Q: The target is the secondary thiamine-phosphate synthase enzyme: MKTHTAYLTFETQKRQEIIDITDEVEACRAAAGIREGFVLVSAMHISASVFVNDHEPGLWQDILQWLEQRIAPWSPDAYRHNAGTGEDNAAAHLRSLTVGHEVMVPVTAGRLDFGPWQRVFYGEWDGQRPKRVILKAMGE

The starting minibinder is: QTFMEAYDELRDRLLDEATTAEEYAAALRELAEYYRENAPAGYPKNGDHRRIFVTDEGTFDLNR

The predicted pose of the binder on its target:
């Protein structure tokens, strides 16, 4: 049984954005030297997400618009969490809860075993400051 | 072949050839340059985000 841990630290230029991190996940798999197993990809913040979707910039704008319009608008005065803590980011917590914070990517025959058009994304809901994703490979 | 298919083929080749943490970081930087030079109009440049890759072997700034 082999294991390998890597971290991605990044600071987004926009407060909300979607970043493809698939290459870093594959590098973690490769550095671990595993051919059969999994890579856990987990956001280390309750204001961000990790998810699987398509590498198409128009879709990323649709996702951001959908989160704003249908899930949790960025309306600092509308949330009890913000009033109670002095924060302005309750919407980011709700988006993180909705989208989820981690994925588990299978490794088969020495590759990330994706279906068609699948990629791994970091979703930043309250950025412009350093944040981390843990990458944990485990397998044979 | 689409841009993303060519990109993924290059990624797989570069990562198969890498054996050290420095070589993995170099492969990721080369992929970022390929994306910047070849991606279709409207695609964001991957090097626009400051990315630090950290392992037990070192800390690597992927934007260098």

Where do they meet?

A: The binder's strand pairs with target Tyr7 to Glu11, its helices lie against target Asp23 to Ala31, and a loop reaches target His55 and Pro57. All structures and binding outcomes here are computed, not measured.

Q: The first candidate is p.Tyr35Phe + p.His49Phe + p.Arg50Lys + p.Ile52Val. Which way does binding move?

A: Binder Tyr35 and His49 hydrogen-bond to target His55 and Glu17; the other two pair backbones with the target. Predicted binding moves sharply downward. Pairing survives and Phe49 adds packing, but Phe35 loses His55, one possible cause among four mutations.

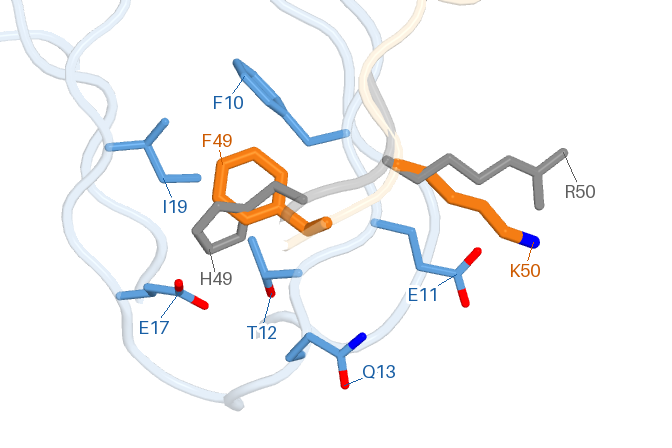
Mutations p.His49Phe + p.Arg50Lys near target Glu11, Glu17 and Ile19, with old side chains gray, new ones orange and target residues blue. Here and below, any dashes link polar atoms that lie close in one sampled model; the description keeps to bonds found in a majority of the models.

Q: Tighter or looser after p.Leu15Val?

A: Binder Leu15 rests against target Glu26 and Ala27. Looser, by prediction. Valine keeps only Glu26, probably being too short to reach both.

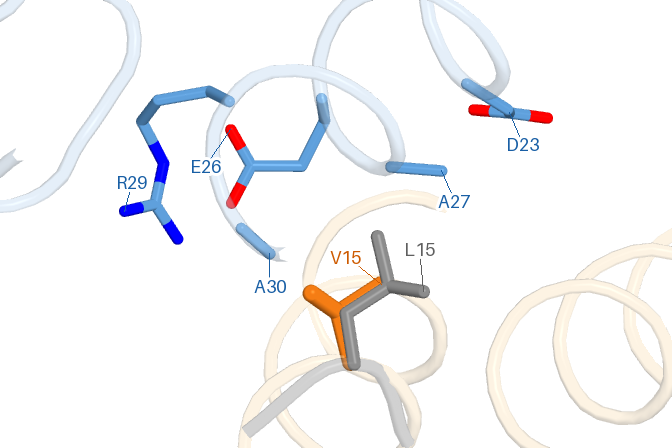
Mutation p.Leu15Val beside target Glu26 and Ala27.

Q: Gain, loss or no change from p.Tyr24Phe?

A: Binder Tyr24 covers target Ala30 and Ala31, hydrogen-bonding to Ala30's backbone. Essentially no change is predicted. Phenylalanine keeps the packing without the bond, so the hydroxyl seems dispensable. Tyrosine stays.

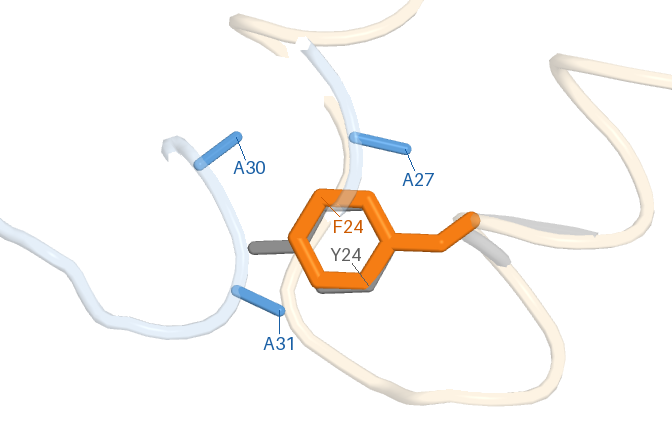
Mutation p.Tyr24Phe beside target Ala30 and Ala31.

Q: What's p.Thr2Ser + p.Leu28Ile + p.Tyr35Phe + p.Ile52Arg likely to do?

A: Binder Thr2 has no stable contact, Leu28 touches target Asp23, Glu24 and Ala27, Tyr35 holds target His55, and Ile52 pairs with target Thr9. Likely diminish binding greatly. No reliable bound arrangement emerges, so contacts cannot identify the cause.

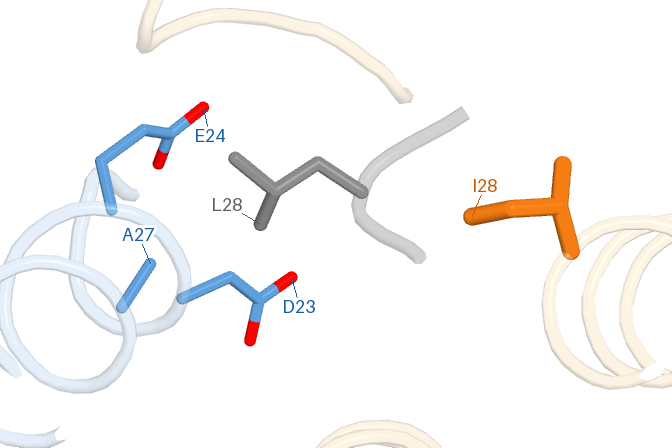
Mutation p.Leu28Ile, overlaid on the earlier pose, near target Asp23, Glu24 and Ala27.

Q: Does p.Leu28Met raise, lower or preserve binding?

A: It replaces that same leucine facing the target helix, and lowers predicted binding substantially. Methionine keeps target Asp23 and Glu24 but misses Ala27, suggesting that leucine's branched shape matters beyond its hydrophobicity.

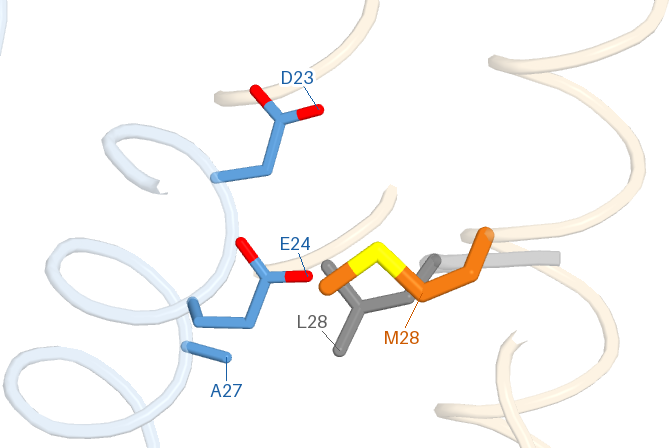
Mutation p.Leu28Met near target Asp23, Glu24 and Ala27.

Q: Which direction for p.Tyr35Thr?

A: Binder Tyr35 both leans on and hydrogen-bonds to target His55. Steeply downward, in the prediction. The binder cannot be placed with confidence; threonine has a hydroxyl but presumably lacks the reach.

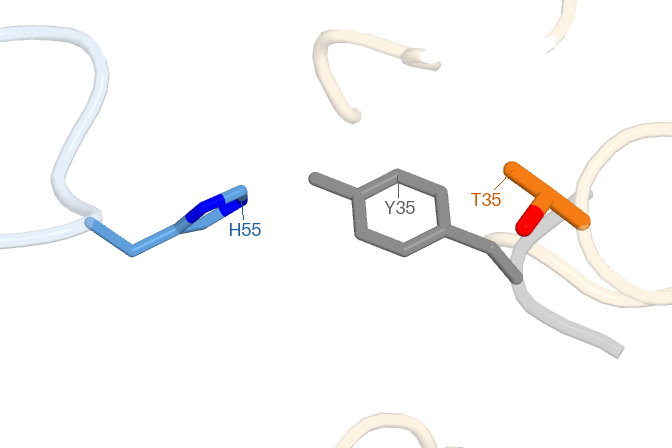
Mutation p.Tyr35Thr with target His55.

Q: Is p.Asp8Ala tighter or looser?

A: Binder Asp8 forms a salt bridge with target Arg119, though it sits near the like-charged target Asp23. Much looser, as modelled. Alanine makes no lasting contact, so the bridge apparently outweighs the repulsion.

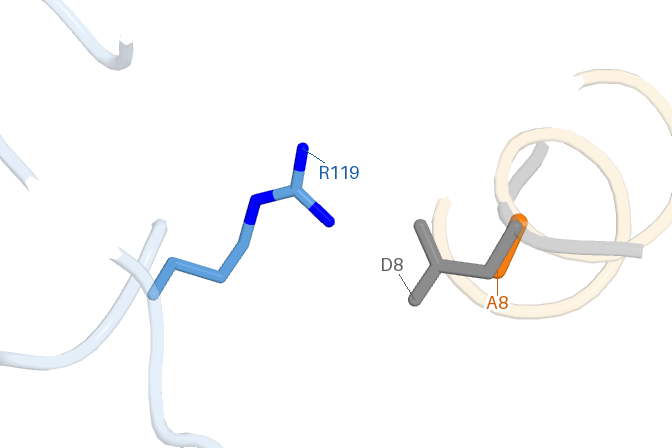
Mutation p.Asp8Ala with target Arg119.

Q: Gain or loss from p.Met4Leu + p.Asp12Arg + p.Leu28Ala + p.Ile52Arg?

A: Binder Met4 touches target His55 and Arg119, Asp12 bridges to target Arg111, and Leu28 and Ile52 meet the target's helix and strand. A large predicted loss. There is no dependable pose to interpret, though shortening the sensitive Leu28 may contribute.

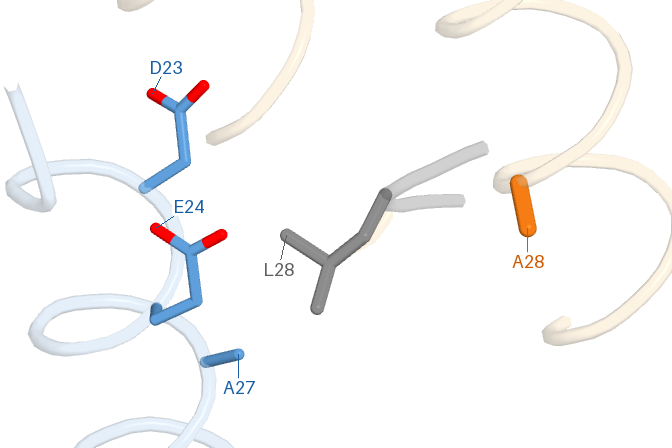
Mutation p.Leu28Ala, overlaid on the earlier pose, near target Asp23, Glu24 and Ala27.

Q: What should p.Leu62Ser do?

A: Binder Leu62, in a loop, lies against target Glu24. Likely weaken binding considerably. Serine loses that contact, and binder Tyr24, Leu28 and Pro44 also lose interactions, so leucine may brace the wider interface.

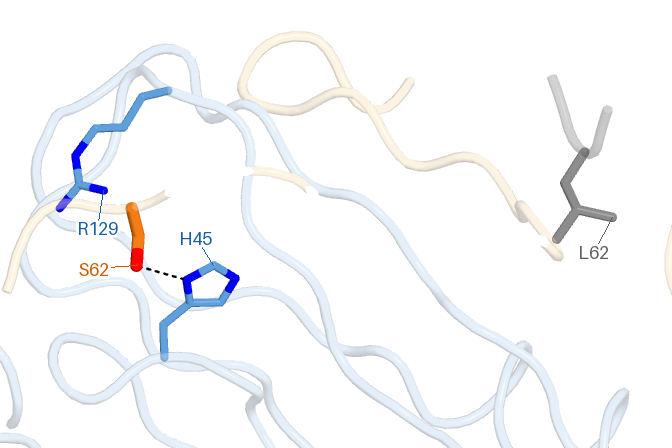
Mutation p.Leu62Ser, the old binder overlaid on the new pose, with target His45 and Arg129.

Q: Is binding raised, lowered or preserved by p.Asp12Asn?

A: Binder Asp12 bridges to target Arg111 but lies near the acidic target Glu26. Predicted binding is roughly preserved. Asparagine still touches Arg111, and losing both attraction and repulsion may cancel out. The starting sequence remains the working design.

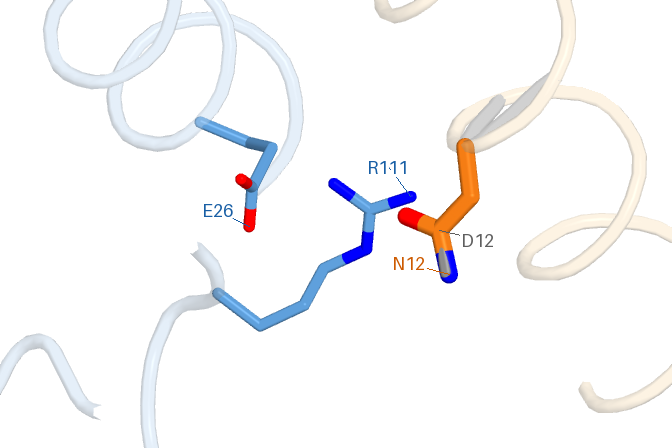
Mutation p.Asp12Asn with target Glu26 and Arg111.

Q: Which way does p.Phe53Leu move binding?

A: Phe53, on the binder's strand, contacts target Ala6 and Glu24. Upward: predicted binding improves, and this becomes the working design. Leucine only grazes target Ala6, Tyr7 and Leu8, so the contacts don't explain the gain.

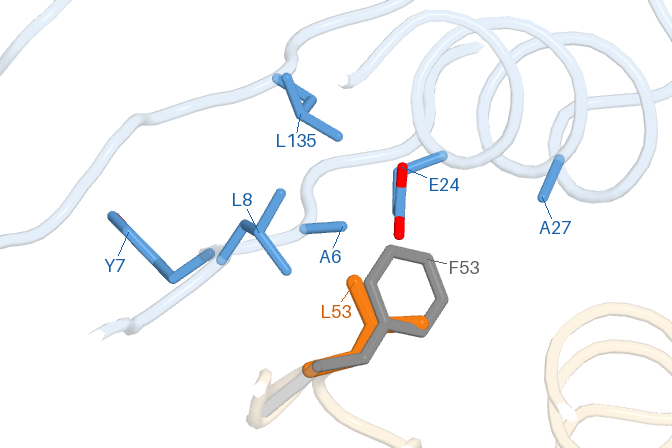
Mutation p.Phe53Leu near target Ala6, Tyr7, Leu8 and Glu24.

Q: Tighter or looser with p.Asp8Phe + p.Asn46Asp + p.Ile52Arg + p.Val54Glu?

A: Binder Asp8 bridges to target Arg119, Asn46 brushes target Ile19 and Asp20, and Ile52 and Val54 pair with the target strand. Far looser, by prediction. Glu54 gains a salt bridge to target Arg132, but Phe8 merely touches Arg119. Losing that bridge plausibly contributes, as with alanine.

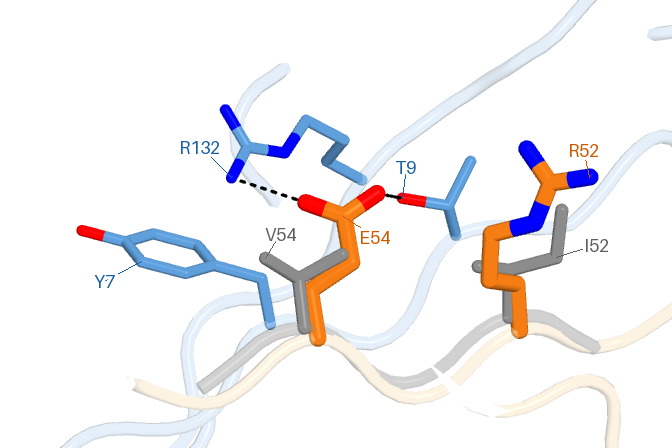
Mutations p.Ile52Arg + p.Val54Glu near target Tyr7, Thr9 and Arg132.

Q: Any gain or loss from p.Val54Glu alone?

A: Binder Val54 pairs backbones with target Tyr7. No real change is computed, so valine stays. Glutamate keeps the pairing and bridges to target Arg132, perhaps only repaying the cost of shedding water.

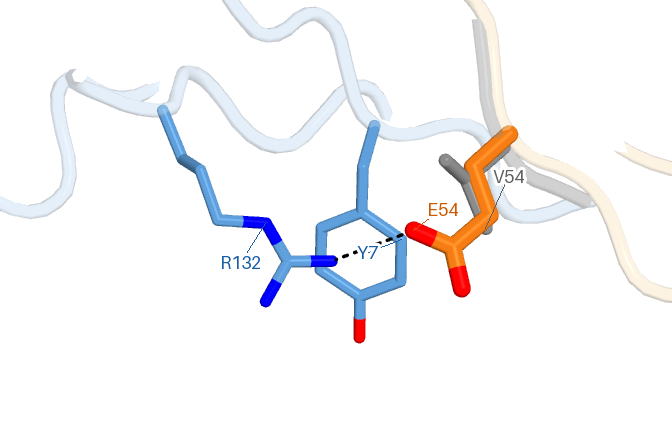
Mutation p.Val54Glu with target Tyr7 and Arg132.

Q: What's p.Tyr43Trp likely to do?

A: Tyr43, in a binder loop, sits against target His55 and Pro57. Likely enhance binding, and it joins the working design. Tryptophan has the same partners, but its larger ring may cover them more fully.

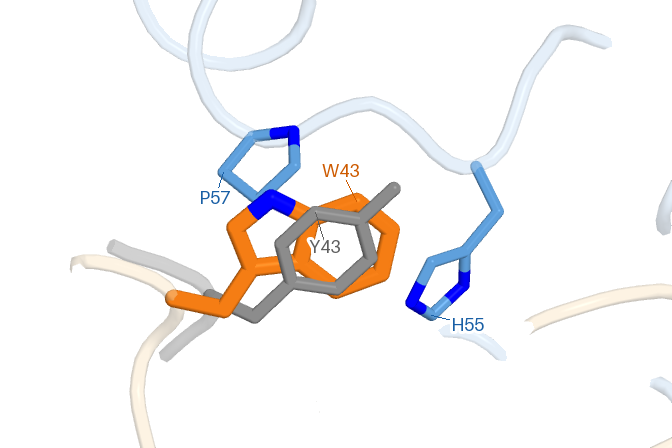
Mutation p.Tyr43Trp beside target His55 and Pro57.

Q: Does p.Arg11Lys raise, lower or preserve binding?

A: Binder Arg11 lies along target Asp23 and Glu26, forming a salt bridge with Asp23. The mutation lowers predicted binding. Lysine keeps the packing but loses the bridge, and binder Asp12 leaves target Arg111. Arginine's reach and broad charged tip probably matter.

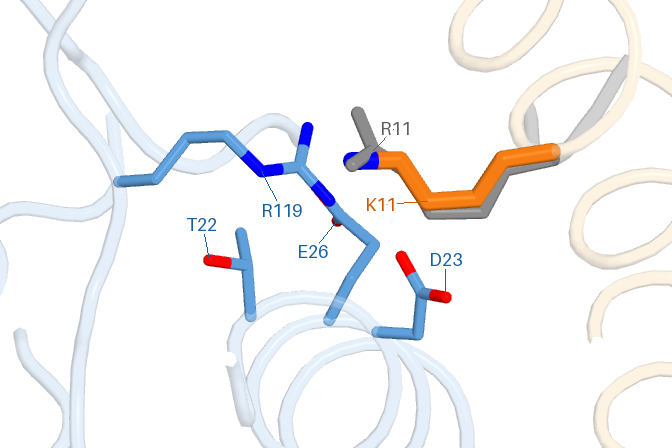
Mutation p.Arg11Lys near target Asp23, Glu26 and Arg119.

Q: Which direction for the candidate p.Ala6Arg + p.Gly47Asp + p.Leu53Tyr + p.Val54Glu?

A: Binder Ala6 has no stable contact, Gly47 skims target Glu17, Leu53 grazes the target strand, and Val54 pairs with it. Upward, in the prediction, so all four enter the working design. Tyr53 settles against target Leu8, Glu54 bridges to target Arg132, and Arg6 and Asp47 make no lasting contact. Binder Asp48 and Arg50 gain backbone bonds to target Gln13 and Glu11, while binder Asp12 loses its bridge. Longer strand pairing may help, but no single mutation can be credited.

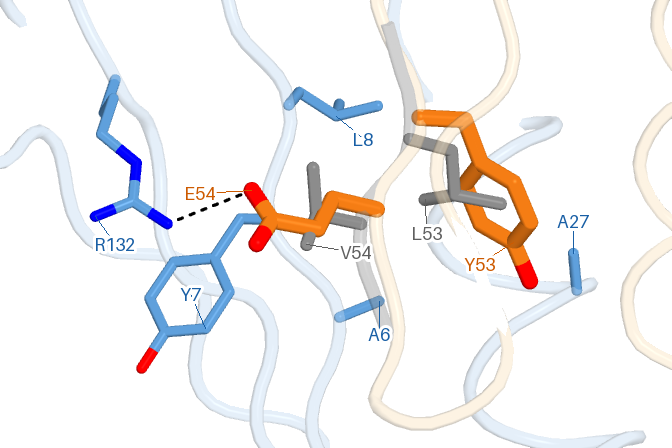
Mutations p.Leu53Tyr + p.Val54Glu near target Tyr7, Leu8 and Arg132.

Q: Tighter or looser after p.Asp8Pro + p.Arg51Gln + p.Ile52Val + p.Leu62Phe?

A: Binder Asp8 and Arg51 bridge to target Arg119 and Glu24, Ile52 lies against target Thr9, and Leu62 now just brushes Glu24. Much looser, as computed. Both bridges vanish, although Gln51 hydrogen-bonds to Glu24. Val52 keeps only its backbone bond, and Phe62 has no steady partner. Lost charge pairs and proline's tendency to disrupt helices could both contribute.

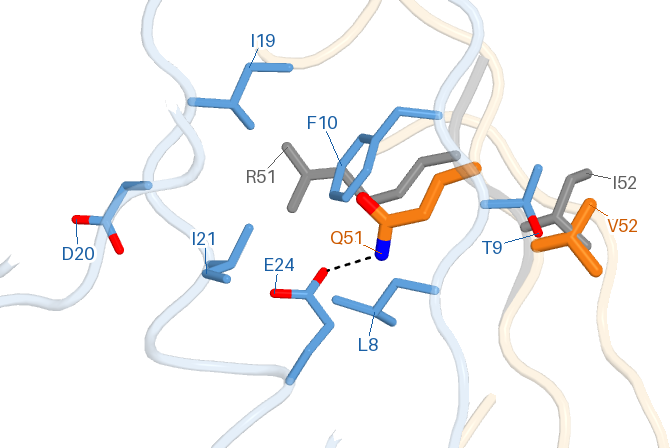
Mutations p.Arg51Gln + p.Ile52Val near target Thr9, Phe10, Asp20 and Glu24.

Q: Which design comes out best overall?

A: The one carrying p.Ala6Arg + p.Tyr43Trp + p.Gly47Asp + p.Phe53Tyr + p.Val54Glu, predicted to bind far better than the start: QTFMERYDELRDRLLDEATTAEEYAAALRELAEYYRENAPAGWPKNDDHRRIYETDEGTFDLNR

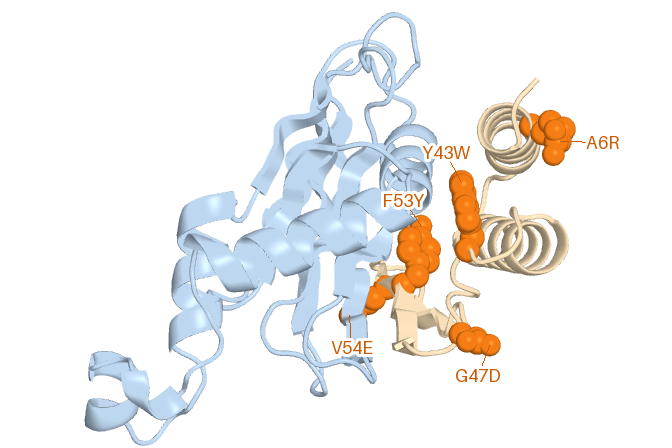
The final complex, target pale blue and binder pale orange, with side chains that differ from the start as orange spheres.

Q: What does this target want from a binder?

A: The predictions favor a binder strand paired along target Tyr7 to Gln13, leucines at binder positions 15 and 28 reaching target Ala27, and Leu62 retained. Around target His55 they favor large aromatics: binder Tyr35 and Trp43. They also favor salt bridges from binder Asp8 and Arg11 to target Arg119 and Asp23, and possibly from Arg51 to target Glu24.

There is latitude at binder positions 12, 24 and 54, which accept asparagine, phenylalanine and glutamate respectively. Position 53 does well with leucine, or with tyrosine alongside other mutations. The predictions argue against shortening the packing side chains, removing the charge at binder position 8, or assuming that lysine can stand in for arginine or methionine for leucine.